# Mutating a nanobody against a BON domain-containing protein

The target is a BON domain-containing protein from the Terrabacteria group.

Target sequence: MTYQIQVQGRLDEDWSDWFSGMTVTFESGVTTLTGPVADQAALRGILTRIWDLNLTLLSVTRGGAL

Starting nanobody, numbered sequentially along the chain rather than by an antibody scheme: QVQLVESGGGLVQAGGSLRLSCVVSGSVTSVHAMGWYRQAPGKQRELVAAILRSGKIIYVDSVKGRFTISKDNAKKTVYLQMNSLKPEDTADYFCNLDLDNYYGDRVWGQGTQVTVSS

Computed backbone of the complex, before any changes:
């Protein structure tokens, strides 16, 4: 299941491994994490790592949810 | 049972340096990361630097070029060398193991206070 998770602020691709290999892109003040997230426990882990950086969560979107 | 003990904190003048140590006791077989976090009064705890399982080192932008994380596997110790300290670095500093298990368990030390005077 692919997720897109957006946070306020800049992270570059060096942070991909911190987020379990998710793709990290940055545009216009917003960082997007994109990639497979296996289940809700894995999602909680990614969110915890976002909060470890004291980042503001903007959105969480599952792939195929339009 | 894994325990983490930090040391090396103290009061230091802006521009000064400190070296924090974290001794790990017990057996740890699977971690996502080993690292240092900090918590300033009234703020939530945040990552400072980490060594990932692959050996890759990451730093938050506010400390890049000033702080260096390292480890000594023989002594089971993780270090944080803090140079060019600023008043905004004032915080309790915590050593952490981020375990790579289903529950995302973390092991924390008791913390060591760093105070940077202007």
């Amino acid at each position: 299941m692919t997720y897109q998770i957006q946070v306020q602020g800049r992270l570059d691709e060096d942070w991909s491994d911190w987020f379990s290999g998710m793709t990290v892109t940055f545009e216009s003040g917003v960082t997007t994490l994109t990639g497979p997230v296996a289940d809700q426990a894995a999602l909680r882990g990614i969110l915890t790592r976002i909060w470890d950086l004291n980042l503001t969560l903007l959105s969480v979107t599952r792939g195929g949810a339009l | 049972q894994v325990q983490l003990v930090e040391s090396g904190g103290g009061l230091v003048q802006a521009g000064g340096s400190l070296r924090l140590s974290c001794v790990v006791s017990g057996s740890v077989t699977s971690v996502h990361a080993m690292g240092w976090y900090r918590q300033a009064p009234g703020k939530q705890r945040e990552l400072v630097a980490a060594i990932l399982r692959s050996g890759k080192i990451i730093y938050v932008d506010s400390v890049k070029g000033r702080f260096t994380i390292s480890k000594d596997n023989a002594k089971k110790t993780v270090y944080l060398q803090m140079n060019s300290l600023k008043p905004e670095d004032t915080a309790d500093y915590f050593c952490n193991l981020d375990l790579d298990n289903y529950y995302g368990d973390r092991v924390w030390g008791q913390g060591t206070q760093v105070t940077v005077s202007s």

Every structure and every effect on binding described here is a computational prediction, not a measurement.

## L52→V

What happens when the binder's L52, in CDR2, is shortened to valine?

Computed binding stays about the same, so the starting design remains the reference, the best design so far and the parent of the next mutant. Valine rests against target D17 and W18, as leucine does. Nearby, binder A33 and A50 come into contact with W18, and binder S54 forms a hydrogen bond to D17, but these additions bring no clear advantage.

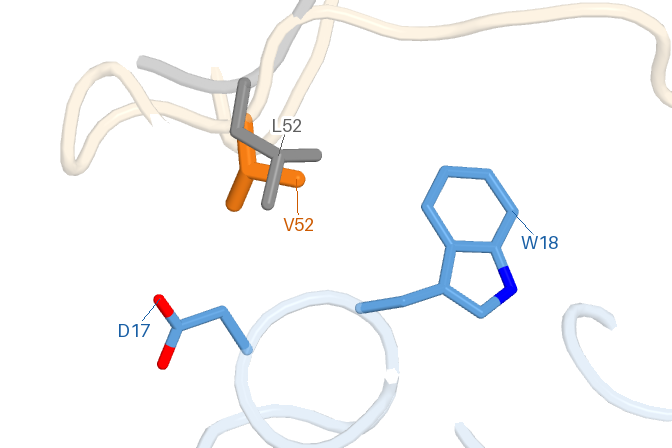
L52→V beside target D17 and W18, with the old side chain in gray, the new one in orange and target residues in blue. Throughout, dashed lines are the polar contacts of just the one model drawn; the description keeps to bonds found in a majority of the models.

## L52→I

How does isoleucine, an isomer of leucine, fare at the same position?

This mutant ranks about level with the reference and is not kept. Isoleucine preserves the packing against target D17 and W18. Binder A50 again meets W18, binder S54 hydrogen-bonds to D17, and binder K56 now leans on target D14. The exact branching of the aliphatic side chain seems to matter little.

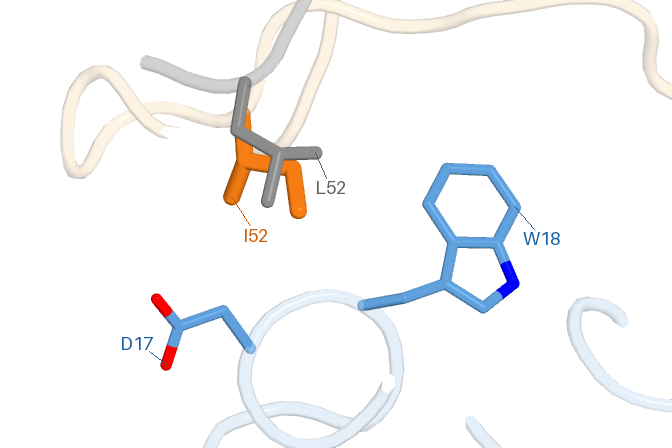
L52→I, shown with target D17 and W18.

## R106→T

What does replacing the binder's R106, in CDR3, with threonine do?

The mutation is predicted to weaken binding greatly, and the reference stands. R106 forms a salt bridge with target D52, although it also lies near the positive charge of target R49. The threonine mutant cannot be placed on the target with confidence, so its contacts are unknown. A reasonable inference is that the salt bridge, which a short neutral side chain cannot make, outweighs the nearby repulsion.

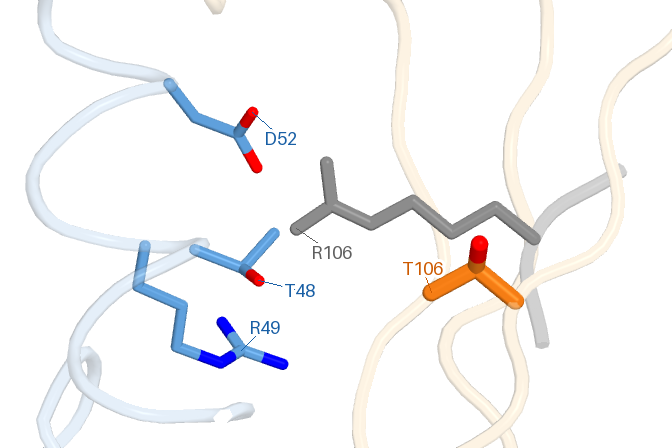
R106→T, shown with target T48, R49 and D52.

## R106→H

What follows if the binder's R106 becomes histidine instead?

Computed binding goes down, so arginine stays. Again there is no reliable bound structure to inspect. Histidine is shorter than arginine and mostly uncharged at neutral pH, so it is probably a poor partner for target D52. Both mutations at this position suggest a need for a long, positive side chain.

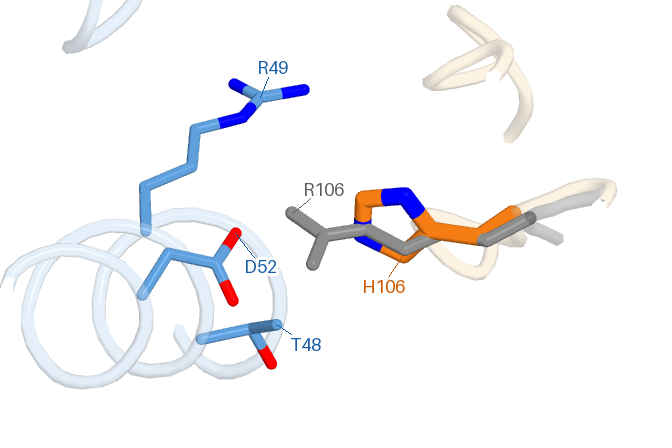
R106→H, with target T48, R49 and D52 in view.

## L52→F

How does the design respond to an aromatic ring in place of the binder's L52?

By the model, the phenylalanine mutant is less likely to bind, and it is set aside. Leucine packs against target D17 and W18, whereas the mutant's position on the target is uncertain. Since valine and isoleucine are both tolerated, the larger, rigid ring may simply not fit the available space.

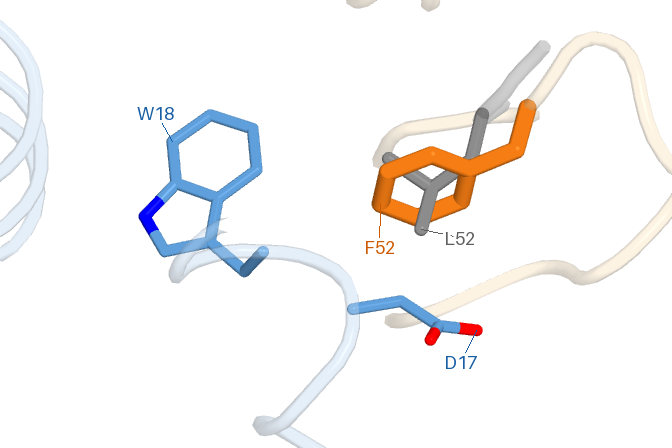
L52→F, shown with target D17 and W18.

## Y59→M

What is the effect of exchanging the binder's Y59, in CDR2, for methionine?

Predicted binding hardly moves, and the reference keeps its tyrosine. Both residues only graze target W15. With so little contact before or after, the ring and hydroxyl of tyrosine appear to contribute little to the interface.

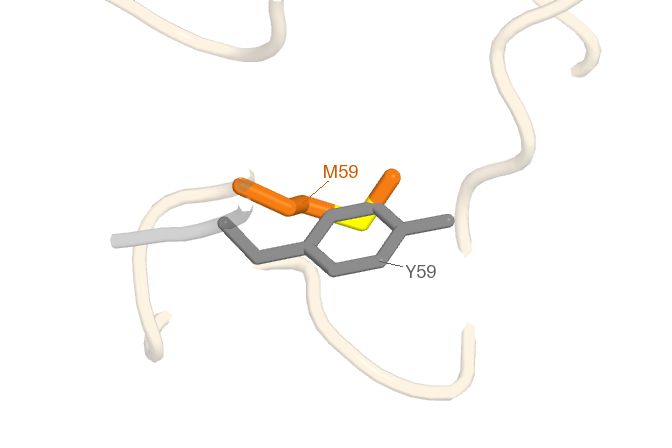
Y59→M, with no target residue close enough to be drawn.

## I58→L

What happens when the binder's I58, also in CDR2, becomes leucine?

Computed binding goes up sharply, and this mutant becomes the reference. Isoleucine lies against target W15 and W18, both in a helical stretch. Leucine keeps those contacts and also reaches target D14.

The side chains are equal in size and similarly hydrophobic, so shape is the likely explanation. Leucine branches one carbon farther from the backbone, which may let it settle more closely against the tryptophan rings.

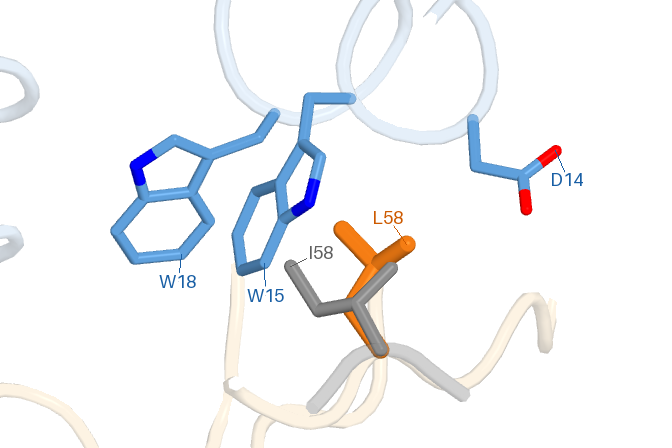
I58→L, shown with target D14, W15 and W18.

## Y103→A

With L58 in place, what comes of trimming the binder's Y103, in CDR3, to alanine?

The ranking is essentially unchanged, and the mutation is not carried forward. Position 103 hydrogen-bonds to target R44 through its backbone, which alanine does too, so the ring seems dispensable in this arrangement. Elsewhere, binder K56 stops packing against target D17 and binder V60 against target W15, at no evident cost.

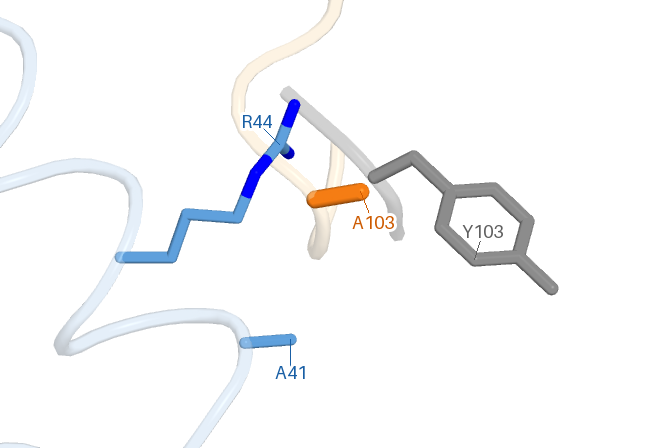
Y103→A, shown with target A41 and R44.

## H32→E

How does a negatively charged glutamate fare in place of the binder's H32, in CDR1?

It is predicted to strengthen binding, and the new reference carries both E32 and L58. Histidine hydrogen-bonds to the backbone of target W18 and packs against W18 and target R49. Glutamate gives up these interactions and only brushes R49, so the contacts do not explain the gain. Longer-range attraction to the positive R49 is one possibility.

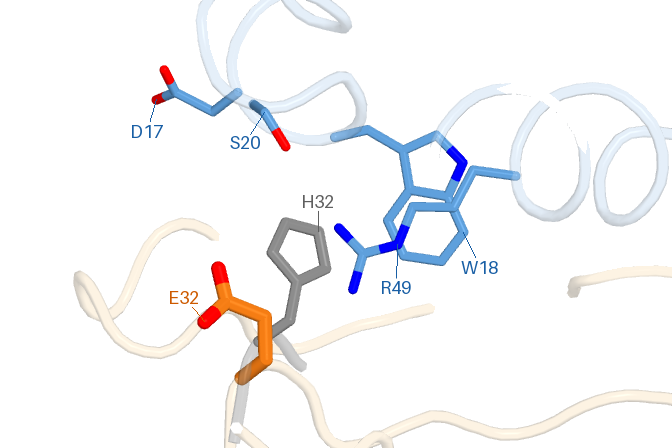
H32→E, shown with target D17, W18, S20 and R49.

## D98→Y

What results from turning the binder's D98, in CDR3, into tyrosine?

The mutant ranks far lower than the reference and is dropped. Aspartate makes a salt bridge with target R49. Tyrosine instead lies against target W18 and R49 and forms a hydrogen bond to target D52. These new contacts apparently cannot make up for the lost charge pair, and the added bulk may also be hard to accommodate. Touching more of the target does not guarantee a better prediction.

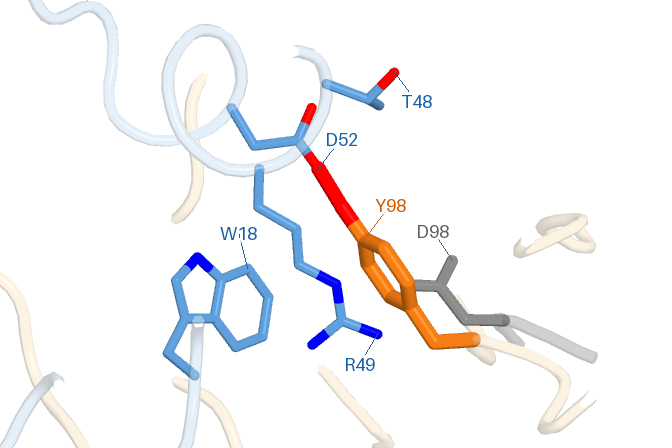
D98→Y, shown with target W18, T48, R49 and D52.

## Y103→A alongside E32

What does alanine at binder position 103 do in the current reference?

This time computed binding goes up, and A103 joins E32 and L58 in the reference. Before the mutation, Y103 makes only glancing contact with target R44, without the backbone hydrogen bond seen earlier. Afterward, alanine packs against target T48, and the neighbouring binder residue Y102 gains contact with target A42.

Removing the ring may let CDR3 reseat along this helical part of the target. The same mutation is neutral when the binder has H32, so its value appears to depend on the residue at position 32.

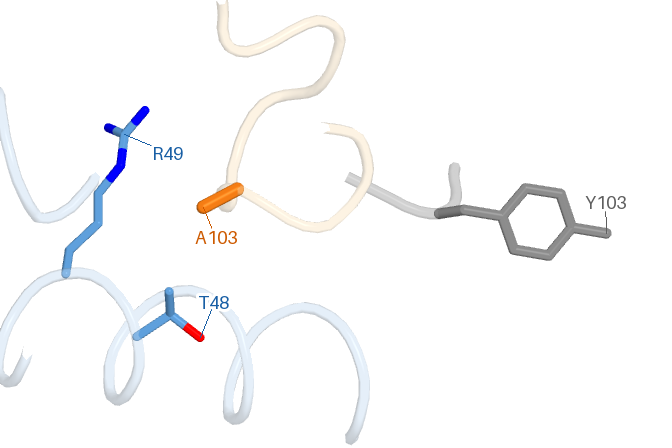
Y103→A with target T48 and R49, the old binder laid onto the new pose.

## A33→T

What changes when the binder's A33, in CDR1, grows into threonine?

The model finds this mutant about as likely to bind as the reference, which keeps A33. Alanine skims target R49, and threonine skims both R49 and target W18 without engaging either firmly. Binder L47 loses its packing against target D52, while binder R106 is no longer close to the like charge of R49. These shifts may offset each other, or each may be minor.

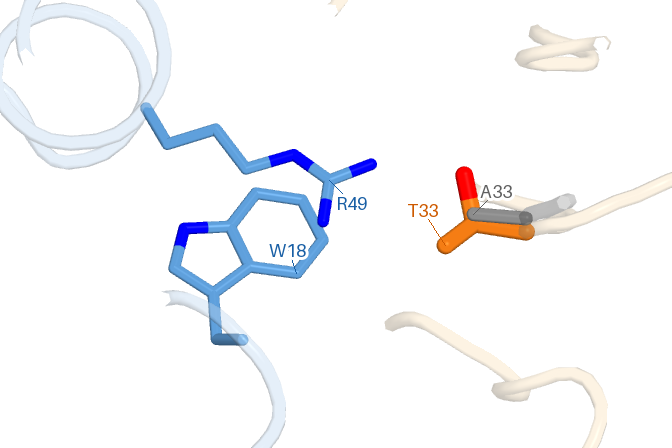
A33→T, shown with target W18 and R49.

## Y59→E

How does the design take a negative charge in place of the binder's Y59?

Computed binding holds roughly steady, and the reference is unchanged. Like tyrosine and methionine, glutamate has only marginal contact with target W15. Binder A50 loses its contact with target W18, with no clear penalty. Tolerance of such different side chains suggests that position 59 is peripheral, even though it adjoins L58.

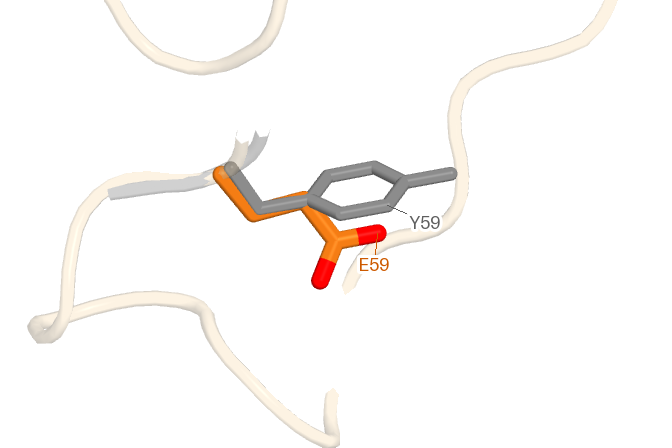
Y59→E, with no target residue near enough to appear.

## G104→S

What happens when the binder's G104, in CDR3, acquires a serine side chain?

No appreciable change in binding is predicted, so glycine stays. Glycine lies just within reach of target R44, and serine makes no consistent contact with the target. The loop seems neither to require glycine's flexibility here nor to profit from a hydroxyl.

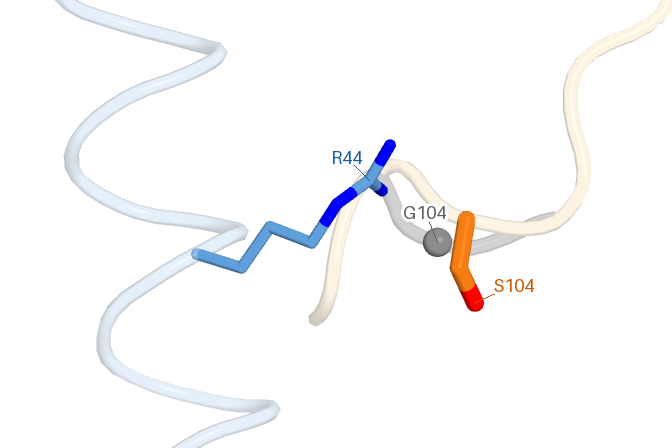
G104→S, shown with target R44.

## K56→N

What is the result of swapping the binder's K56, in CDR2, for neutral asparagine?

The mutant ranks about the same and is not adopted. Lysine forms a salt bridge with target D17, hydrogen-bonds to the backbone of target D14 and packs against both. Asparagine replaces all this with a hydrogen bond to D17, and binder S54 also bonds to D17. The new bonds may compensate, or this salt bridge may be worth little, as is common for charge pairs exposed to water.

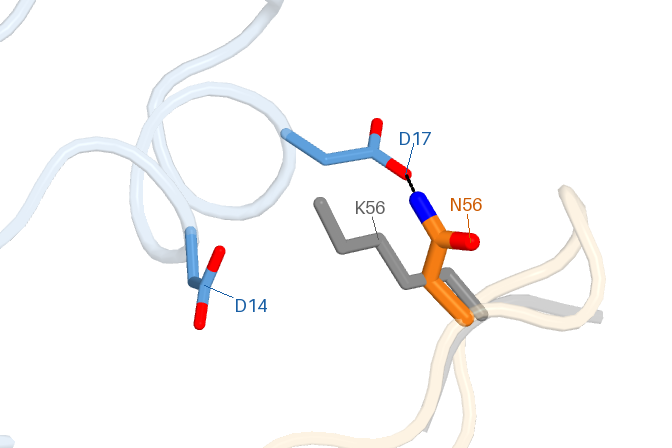
K56→N, shown with target D14 and D17.

## D98→N

How does asparagine, similar in shape to aspartate but uncharged, fare in place of the binder's D98?

The mutation is predicted to weaken binding, and the reference retains D98. The salt bridge with target R49 becomes a hydrogen bond. Farther along CDR3, binder Y102 loses contact with target A42, and binder A103 with target T48. Tyrosine and asparagine both remove the charge and both rank lower, which points to the charge itself as important, perhaps partly for holding the loop in place.

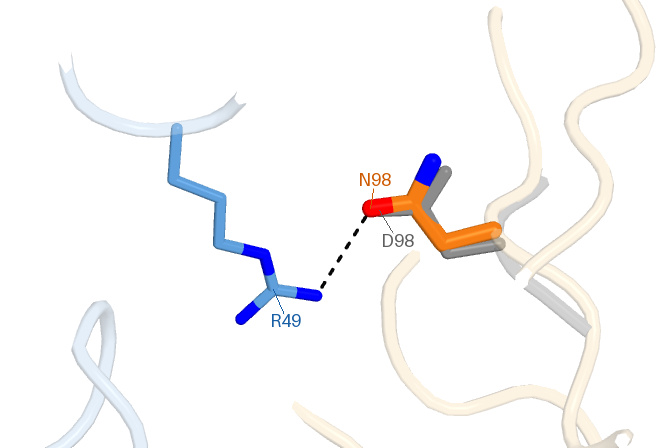
D98→N, shown with target R49.

## H32→E, I58→L and Y103→A together

The best design overall carries these three mutations. It ranks far higher than the starting nanobody, and its interface is predicted with confidence.

Final sequence: QVQLVESGGGLVQAGGSLRLSCVVSGSVTSVEAMGWYRQAPGKQRELVAAILRSGKILYVDSVKGRFTISKDNAKKTVYLQMNSLKPEDTADYFCNLDLDNYAGDRVWGQGTQVTVSS

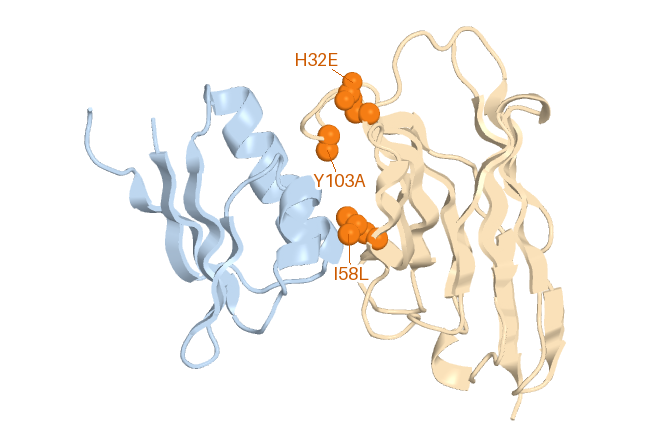
The whole final complex, with the target in pale blue, the binder in pale orange and the side chains changed by H32→E, I58→L and Y103→A as orange spheres.

## What this target wants from a binder

The predictions favor aliphatic side chains against target W15 and W18, supplied by binder L47, A50, L52, L58 and V60. Shape matters at position 58, where leucine ranks far above isoleucine. Position 52 accepts leucine, valine or isoleucine.

They also favor complementary charges: binder D98 opposite target R49, and binder R106 opposite target D52. The nanobody's framework adds hydrogen bonds to D52 through Y37 and the backbone of L47. Glutamate is preferred to histidine at binder position 32, possibly for its charge. With E32 present, a small alanine is favored at position 103, where it meets target T48 while binder Y102 meets target A42.

Binder positions 33, 56, 59 and 104 tolerate the replacements tried, without clear gain. The changes to avoid, by the model, are removing the negative charge at position 98, replacing the arginine at 106 with a shorter, largely neutral residue, and putting a bulky phenylalanine at 52.